Recognition of a copper-binding protein by a nanobody

This site on a copper-binding protein from an Acidobacteriota bacterium poses a problem of mixed chemistry. Glutamates, which are costly to strip of water, lie beside nonpolar methionines, prolines and aromatic rings, and a binder must accommodate both kinds of surface.

Target sequence: MGPPGYPPPVMNQPYPATGIVVLINRQEGWIEINHDEIKGLMPAMQMEFWVKDKALLDNAKAGDRVDFTIIETPKGEYLTELRRATSNSPSP

Starting nanobody: DVQLQASGGGSVQAGGSLRLSCVASQNLDIFKQFGWYRQVPGSQRERVALIHGDFIKYAGSVEGRFTISRDNAKNSIYLQMNNLKPEDSAVYYCRALGDGDYWGQGTQVTVSS

Folding the sequences together gives this model.
Amino acid sequence: MGPPGYPPPVMNQPYPATGIVVLINRQEGWIEINHDEIKGLMPAMQMEFWVKDKALLDNAKAGDRVDFTIIETPKGEYLTELRRATSNSPSP
Amino acid sequence: DVQLQASGGGSVQAGGSLRLSCVASQNLDIFKQFGWYRQVPGSQRERVALIHGDFIKYAGSVEGRFTISRDNAKNSIYLQMNNLKPEDSAVYYCRALGDGDYWGQGTQVTVSS
């Protein structure tokens, strides 16, 4: 039932990603992101990612556009890098 | 309001199979995404399976053994679990994500060696 164009994930390979933060739970150590397509892994969708280092979550908040990196593990996708995207949009 | 009712858990010997069901109180087409999650007391919740439109993704630990599916006519999402192992023992929760984020109440799966 899987869609064409998304092969099984490669373990321990970093996947660069972008998206908009929906919710952060620093106490439990996860972040939910409405992310753009992650090439080679999954289409655009909303998904939660766990972190091993909760300090990564300190630099973002709900509504931020972010660049991030995930790795695939047997327990799921872990976020290993997270930063706010540089805003360069013109103001009205 | 949306309600999800999970069922189908139970006790089985290792190598056995179970099929979990999750019945929604509304048409499945109002949701963008469905998932099955599991949790052992004292551990982080784990995403087991995800379906988003035509895209399906499994946790590596269950790939090849578990299958998520949906039946729109029955407003139901299923998890077929084959070749069960003791480490699959957990409370399993279904999730439906749309305008809101909805969770079932859980169903216990216990796999003995």

Numbering is sequential along each chain and follows no antibody scheme. All structures and binding effects here come from computation rather than experiment. Each design adds one mutation to the running best, initially the starting nanobody.

The first design makes L50V in CDR2, where the binder's leucine rests on target M45. Benchmarked against the running best, the variant ranks higher for predicted binding. Valine keeps the M45 contact, and its shorter, less flexible side chain may fit more easily. L50V is carried forward.

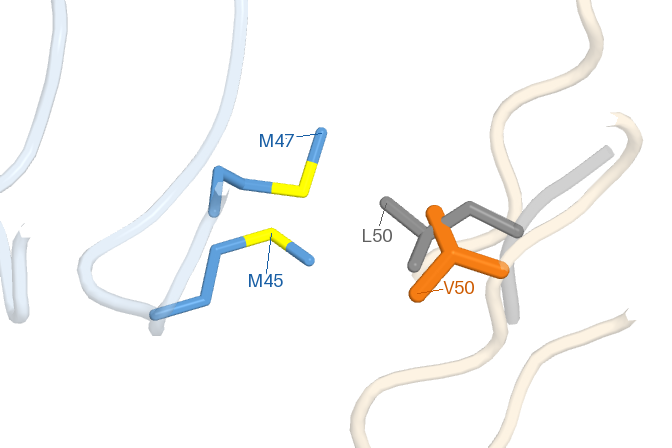
L50V, with the old side chain in gray, the new one in orange, and target M45 and M47 in blue. Dashes in these pictures mark polar contacts in a single prediction; the text goes by what most predictions agree on, which may be fewer bonds.

In CDR3, L97M replaces a leucine that lies against target Q46. The mutation severely compromises predicted affinity. Methionine still meets Q46, so the contacts alone do not explain the loss.

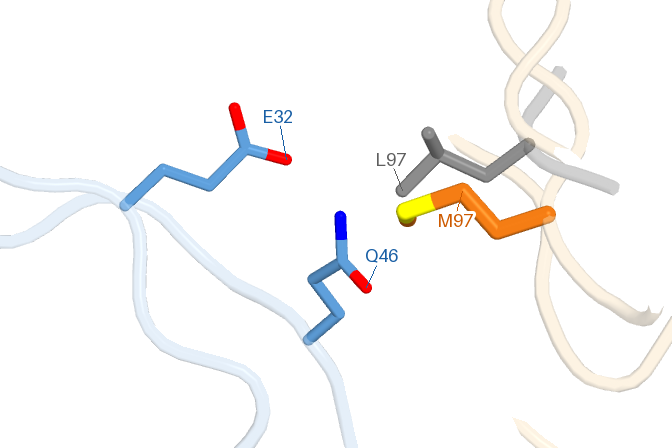
L97M beside target E32 and Q46.

R95H exchanges a CDR3 arginine that forms salt bridges with target E32 and E48. According to the structural model, binding is essentially unaffected. Histidine makes no stable contact with the target, suggesting that arginine's bridges only just repay the cost of desolvating and ordering it. The running best keeps arginine.

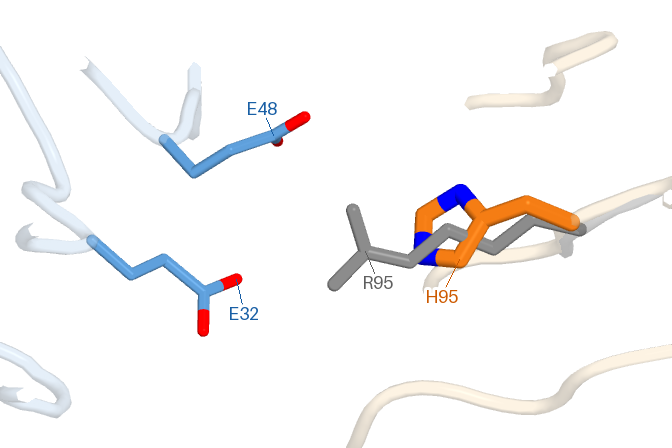
R95H with target E32 and E48.

Consider L97R, which puts a positive charge in place of the leucine touching target Q46. It is predicted to hurt binding badly. The nanobody can no longer be placed reliably; perhaps the long, charged side chain fits poorly despite the nearby target E32.

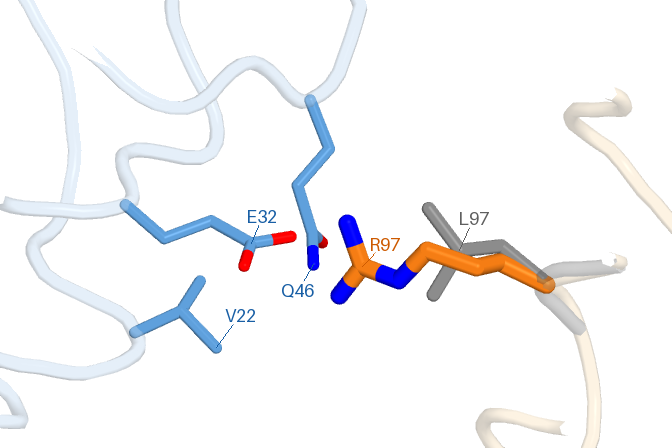
L97R superimposed on the earlier design's pose, with target V22, E32 and Q46.

L97Q offers target Q46 a neutral amide instead of that leucine. In the model, this form performs worse than the running best. Glutamine only grazes target E32 and Q46. A backbone hydrogen bond appears between binder S61 and target P74, but apparently does not make up for the lost packing.

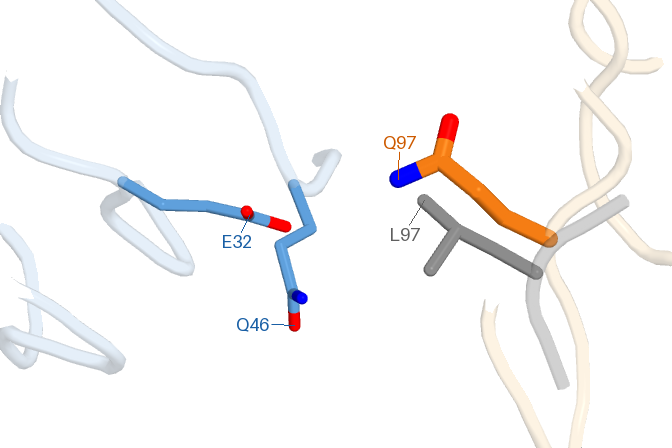
L97Q near target E32 and Q46.

L97F brings an aromatic ring to the leucine's place against target Q46. Compared with the running best, it ranks far lower for predicted binding. The ring maintains the contact, which suggests that being nonpolar and reaching Q46 is not enough.

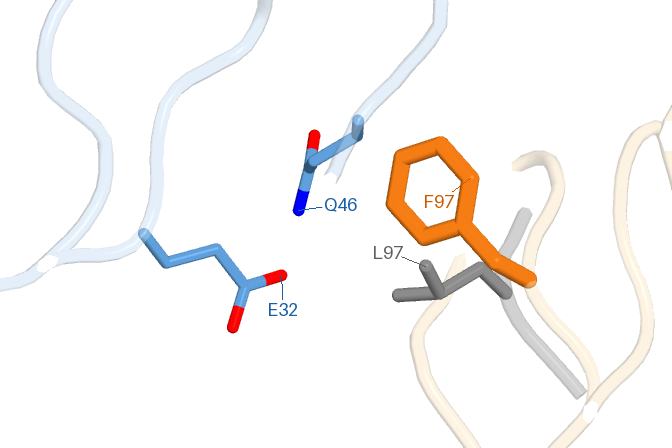
L97F alongside target E32 and Q46.

R95Y substitutes tyrosine for the arginine paired with target E32 and E48. The mutation sharply reduces computed affinity, and no dependable arrangement of the complex emerges. Since histidine gives up the salt bridges without penalty, tyrosine's larger rigid ring is a likelier cause than the missing charge.

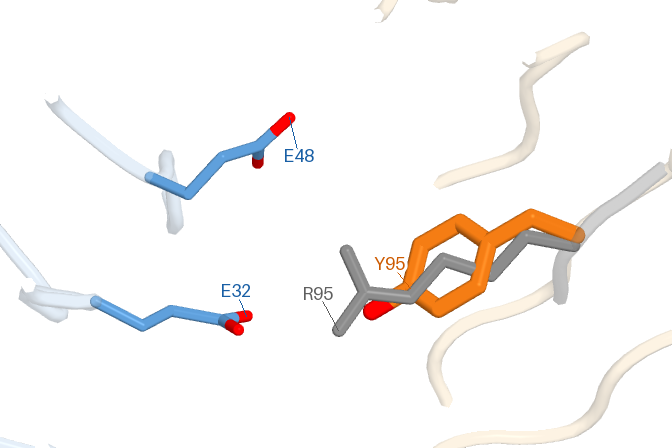
R95Y laid onto the earlier design's pose, with target E32 and E48.

F55L alters the CDR2 phenylalanine that nestles among target Y6, M42, P43 and M45. According to the model, it greatly decreases binding. The binding geometry becomes uncertain, plausibly because leucine cannot cover this nonpolar patch as a broad, flat ring does.

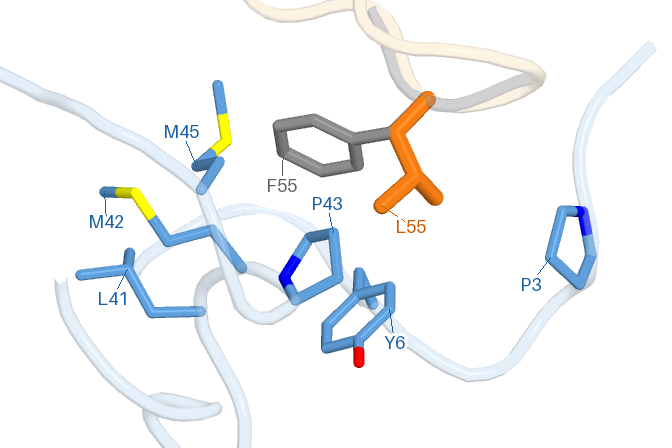
F55L overlaid on the earlier design's pose, among target P3, Y6, L41, M42, P43 and M45.

Take F55V, which trades the ring touching target Y6, M42, P43 and M45 for a small branched group. It is expected to harm binding greatly. The model finds no trustworthy placement, and valine probably leaves much of the patch uncovered.

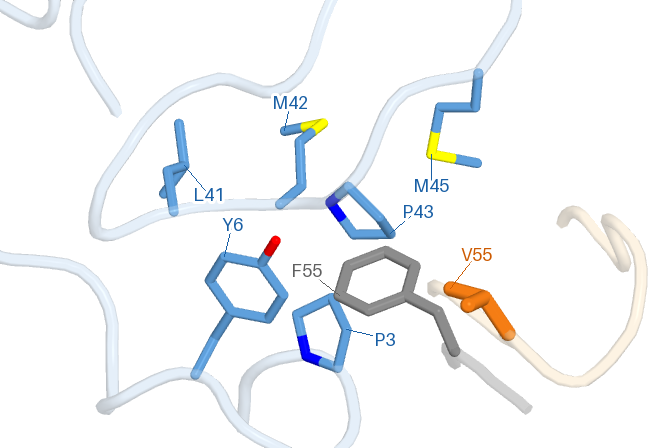
F55V among target P3, Y6, L41, M42, P43 and M45.

F55W enlarges the ring resting on that same target patch. This form is predicted to perform worse than the running best. Tryptophan touches target P3, Y6, M42, P43 and M45, but binder V50 loses target M45 and binder K57 loses target M42. The extra bulk seems to be accommodated at its neighbors' expense.

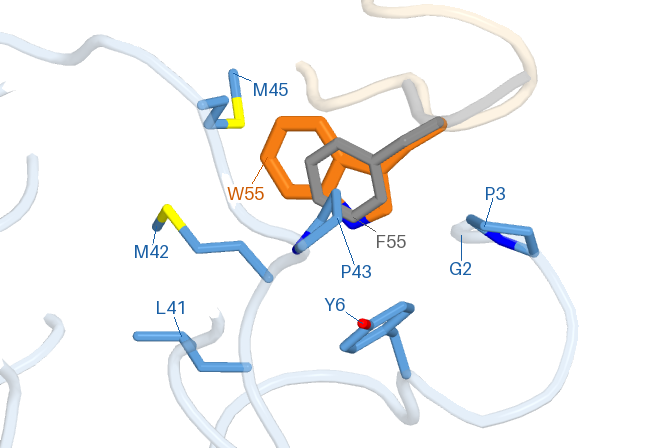
F55W with target G2, P3, Y6, L41, M42, P43 and M45.

L97Y places a phenol where leucine meets target Q46. Set against the running best, the variant ranks far lower for modelled binding. Tyrosine both lies against Q46 and hydrogen-bonds to it, so the contacts do not account for the drop. As with phenylalanine, a ring may be an awkward shape here.

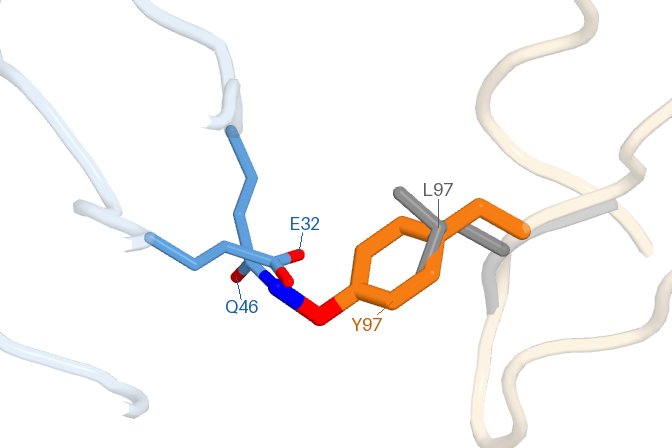
L97Y next to target E32 and Q46.

L97N swaps the leucine on target Q46 for a smaller, polar side chain with similar branching. The mutation strongly compromises predicted affinity. Asparagine only brushes target E32 and Q46, and the nanobody shifts on the target. Leucine's value probably lies in its shape and nonpolar surface together.

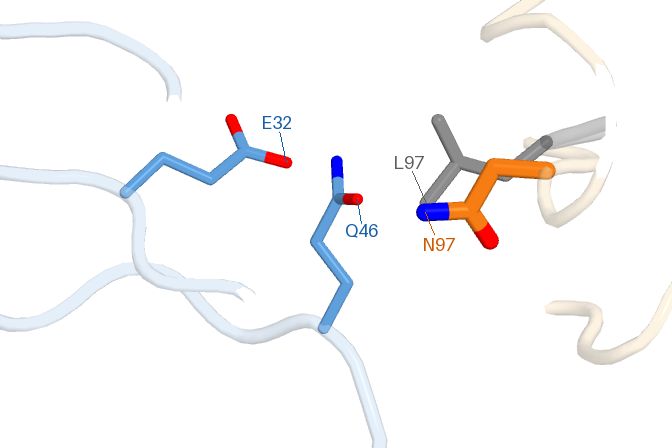
L97N with target E32 and Q46.

F55H presents a smaller, polar ring to phenylalanine's partners, target Y6, M42, P43 and M45. The model indicates a large decrease in binding and leaves the nanobody's position unsettled. Aromatic character alone appears insufficient for this patch.

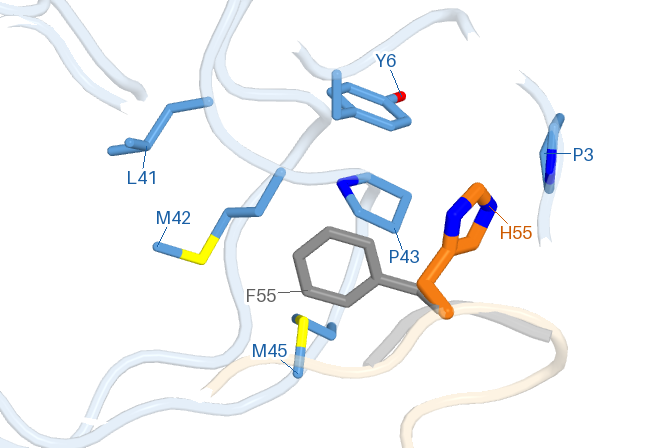
F55H superimposed on the earlier design's pose, with target P3, Y6, L41, M42, P43 and M45.

Consider F55E, which sets a carboxylate where phenylalanine meets those same target residues. It is predicted to hurt binding severely. No reliable complex results, consistent with the cost of burying a charge against nonpolar groups. The running best still carries only L50V.

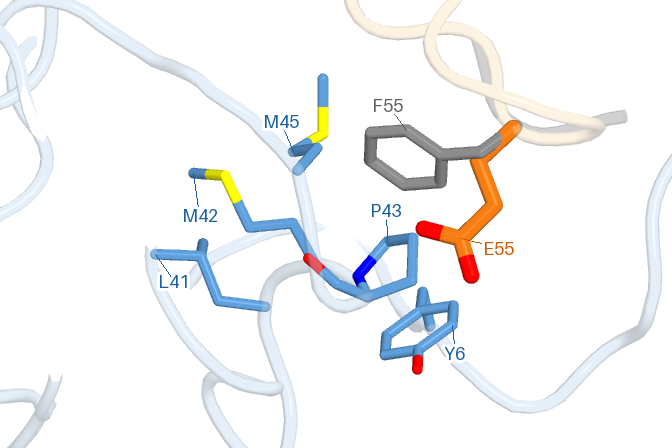
F55E laid onto the earlier design's pose, with target Y6, L41, M42, P43 and M45.

A59Q lengthens a CDR2 alanine that has no persistent contact with the target. In the model, this form performs better than the running best. Glutamine lies along target K75 and hydrogen-bonds to its backbone, while binder S61 gains a backbone hydrogen bond with target P74. The added reach probably secures this target loop, and A59Q is carried forward.

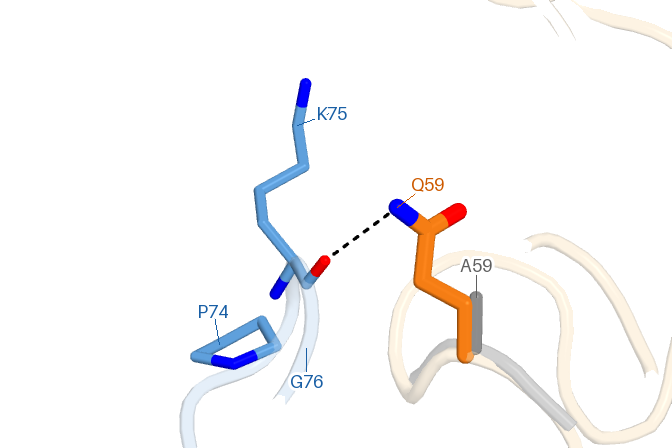
A59Q beside target P74, K75 and G76.

I56W replaces a CDR2 isoleucine that also lacks a lasting target contact. Benchmarked against the running best, the variant ranks about equally for predicted binding. Tryptophan reaches target G2 and P3, while binder R38 comes close to the like-charged target K75. The new packing may simply be worth little, and the mutation is not kept.

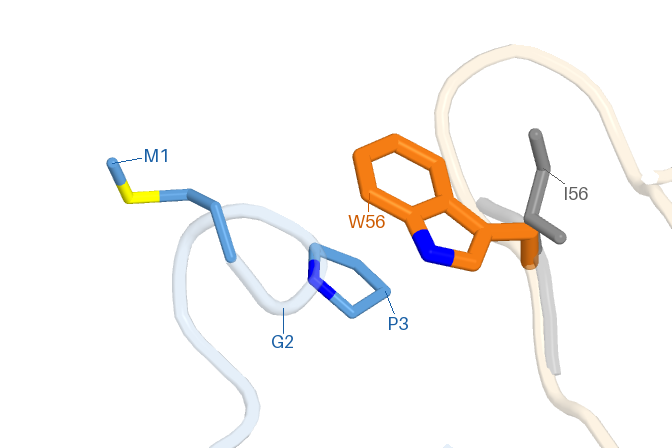
I56W near target M1, G2 and P3.

R95K changes the cation that pairs with target E32 and E48. The mutation boosts predicted affinity. Lysine preserves the salt bridges, although binder D101 now sits near the like-charged target E48. Its compact ammonium group may pair with these glutamates at less structural cost than arginine, which does about as well as histidine. R95K joins the running best.

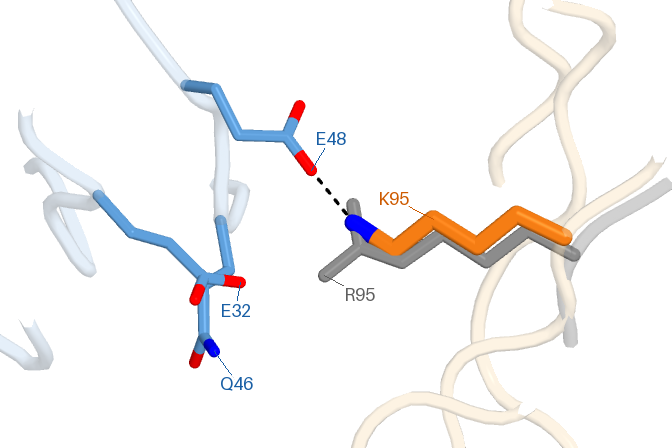
R95K with target E32, Q46 and E48.

On this lysine-bearing background, I56W again replaces an isoleucine with no stable target partner. According to the model, it leaves binding about the same. Tryptophan rests on target G2, P3 and P4, but a chain terminus is often mobile and may offer little reward for contact. Isoleucine stays.

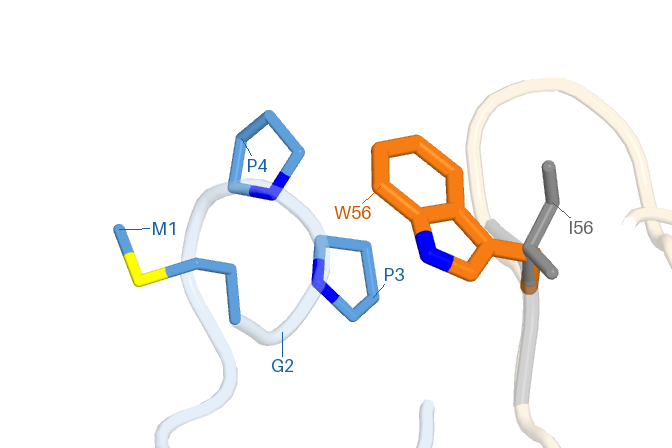
I56W beside target M1, G2, P3 and P4.

The best design overall is L50V/A59Q/R95K. It ranks far above the starting nanobody for predicted binding, and its interface is modelled with confidence.

Final sequence: DVQLQASGGGSVQAGGSLRLSCVASQNLDIFKQFGWYRQVPGSQRERVAVIHGDFIKYQGSVEGRFTISRDNAKNSIYLQMNNLKPEDSAVYYCKALGDGDYWGQGTQVTVSS

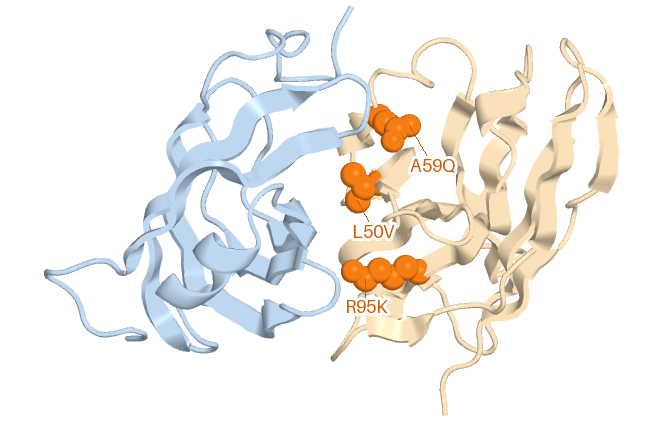
The final complex, with the target in pale blue, the binder in pale orange and the mutated side chains as orange spheres.

The predictions favor closely fitted nonpolar side chains at the binder's most sensitive positions: F55 on target P3, Y6, M42, P43 and M45, and L97 on target Q46. They also favor a compact V50 against target M45 and M47, K95 paired with target E32 and E48, and Q59 reaching the backbone of target K75. In the modelled complex, binder Q33, Y37, R47 and K57 add hydrogen bonds or salt bridges along target Q46, E48, E72 and E77, though no design tests their importance.

The predictions disfavor smaller, polar or bulkier replacements for binder F55, every replacement tried for L97, and tyrosine at position 95, while extra packing on the target's N-terminus brings no clear gain. As modelled, this target favors side chains whose size, shape and polarity match the local surface over those that merely add contacts.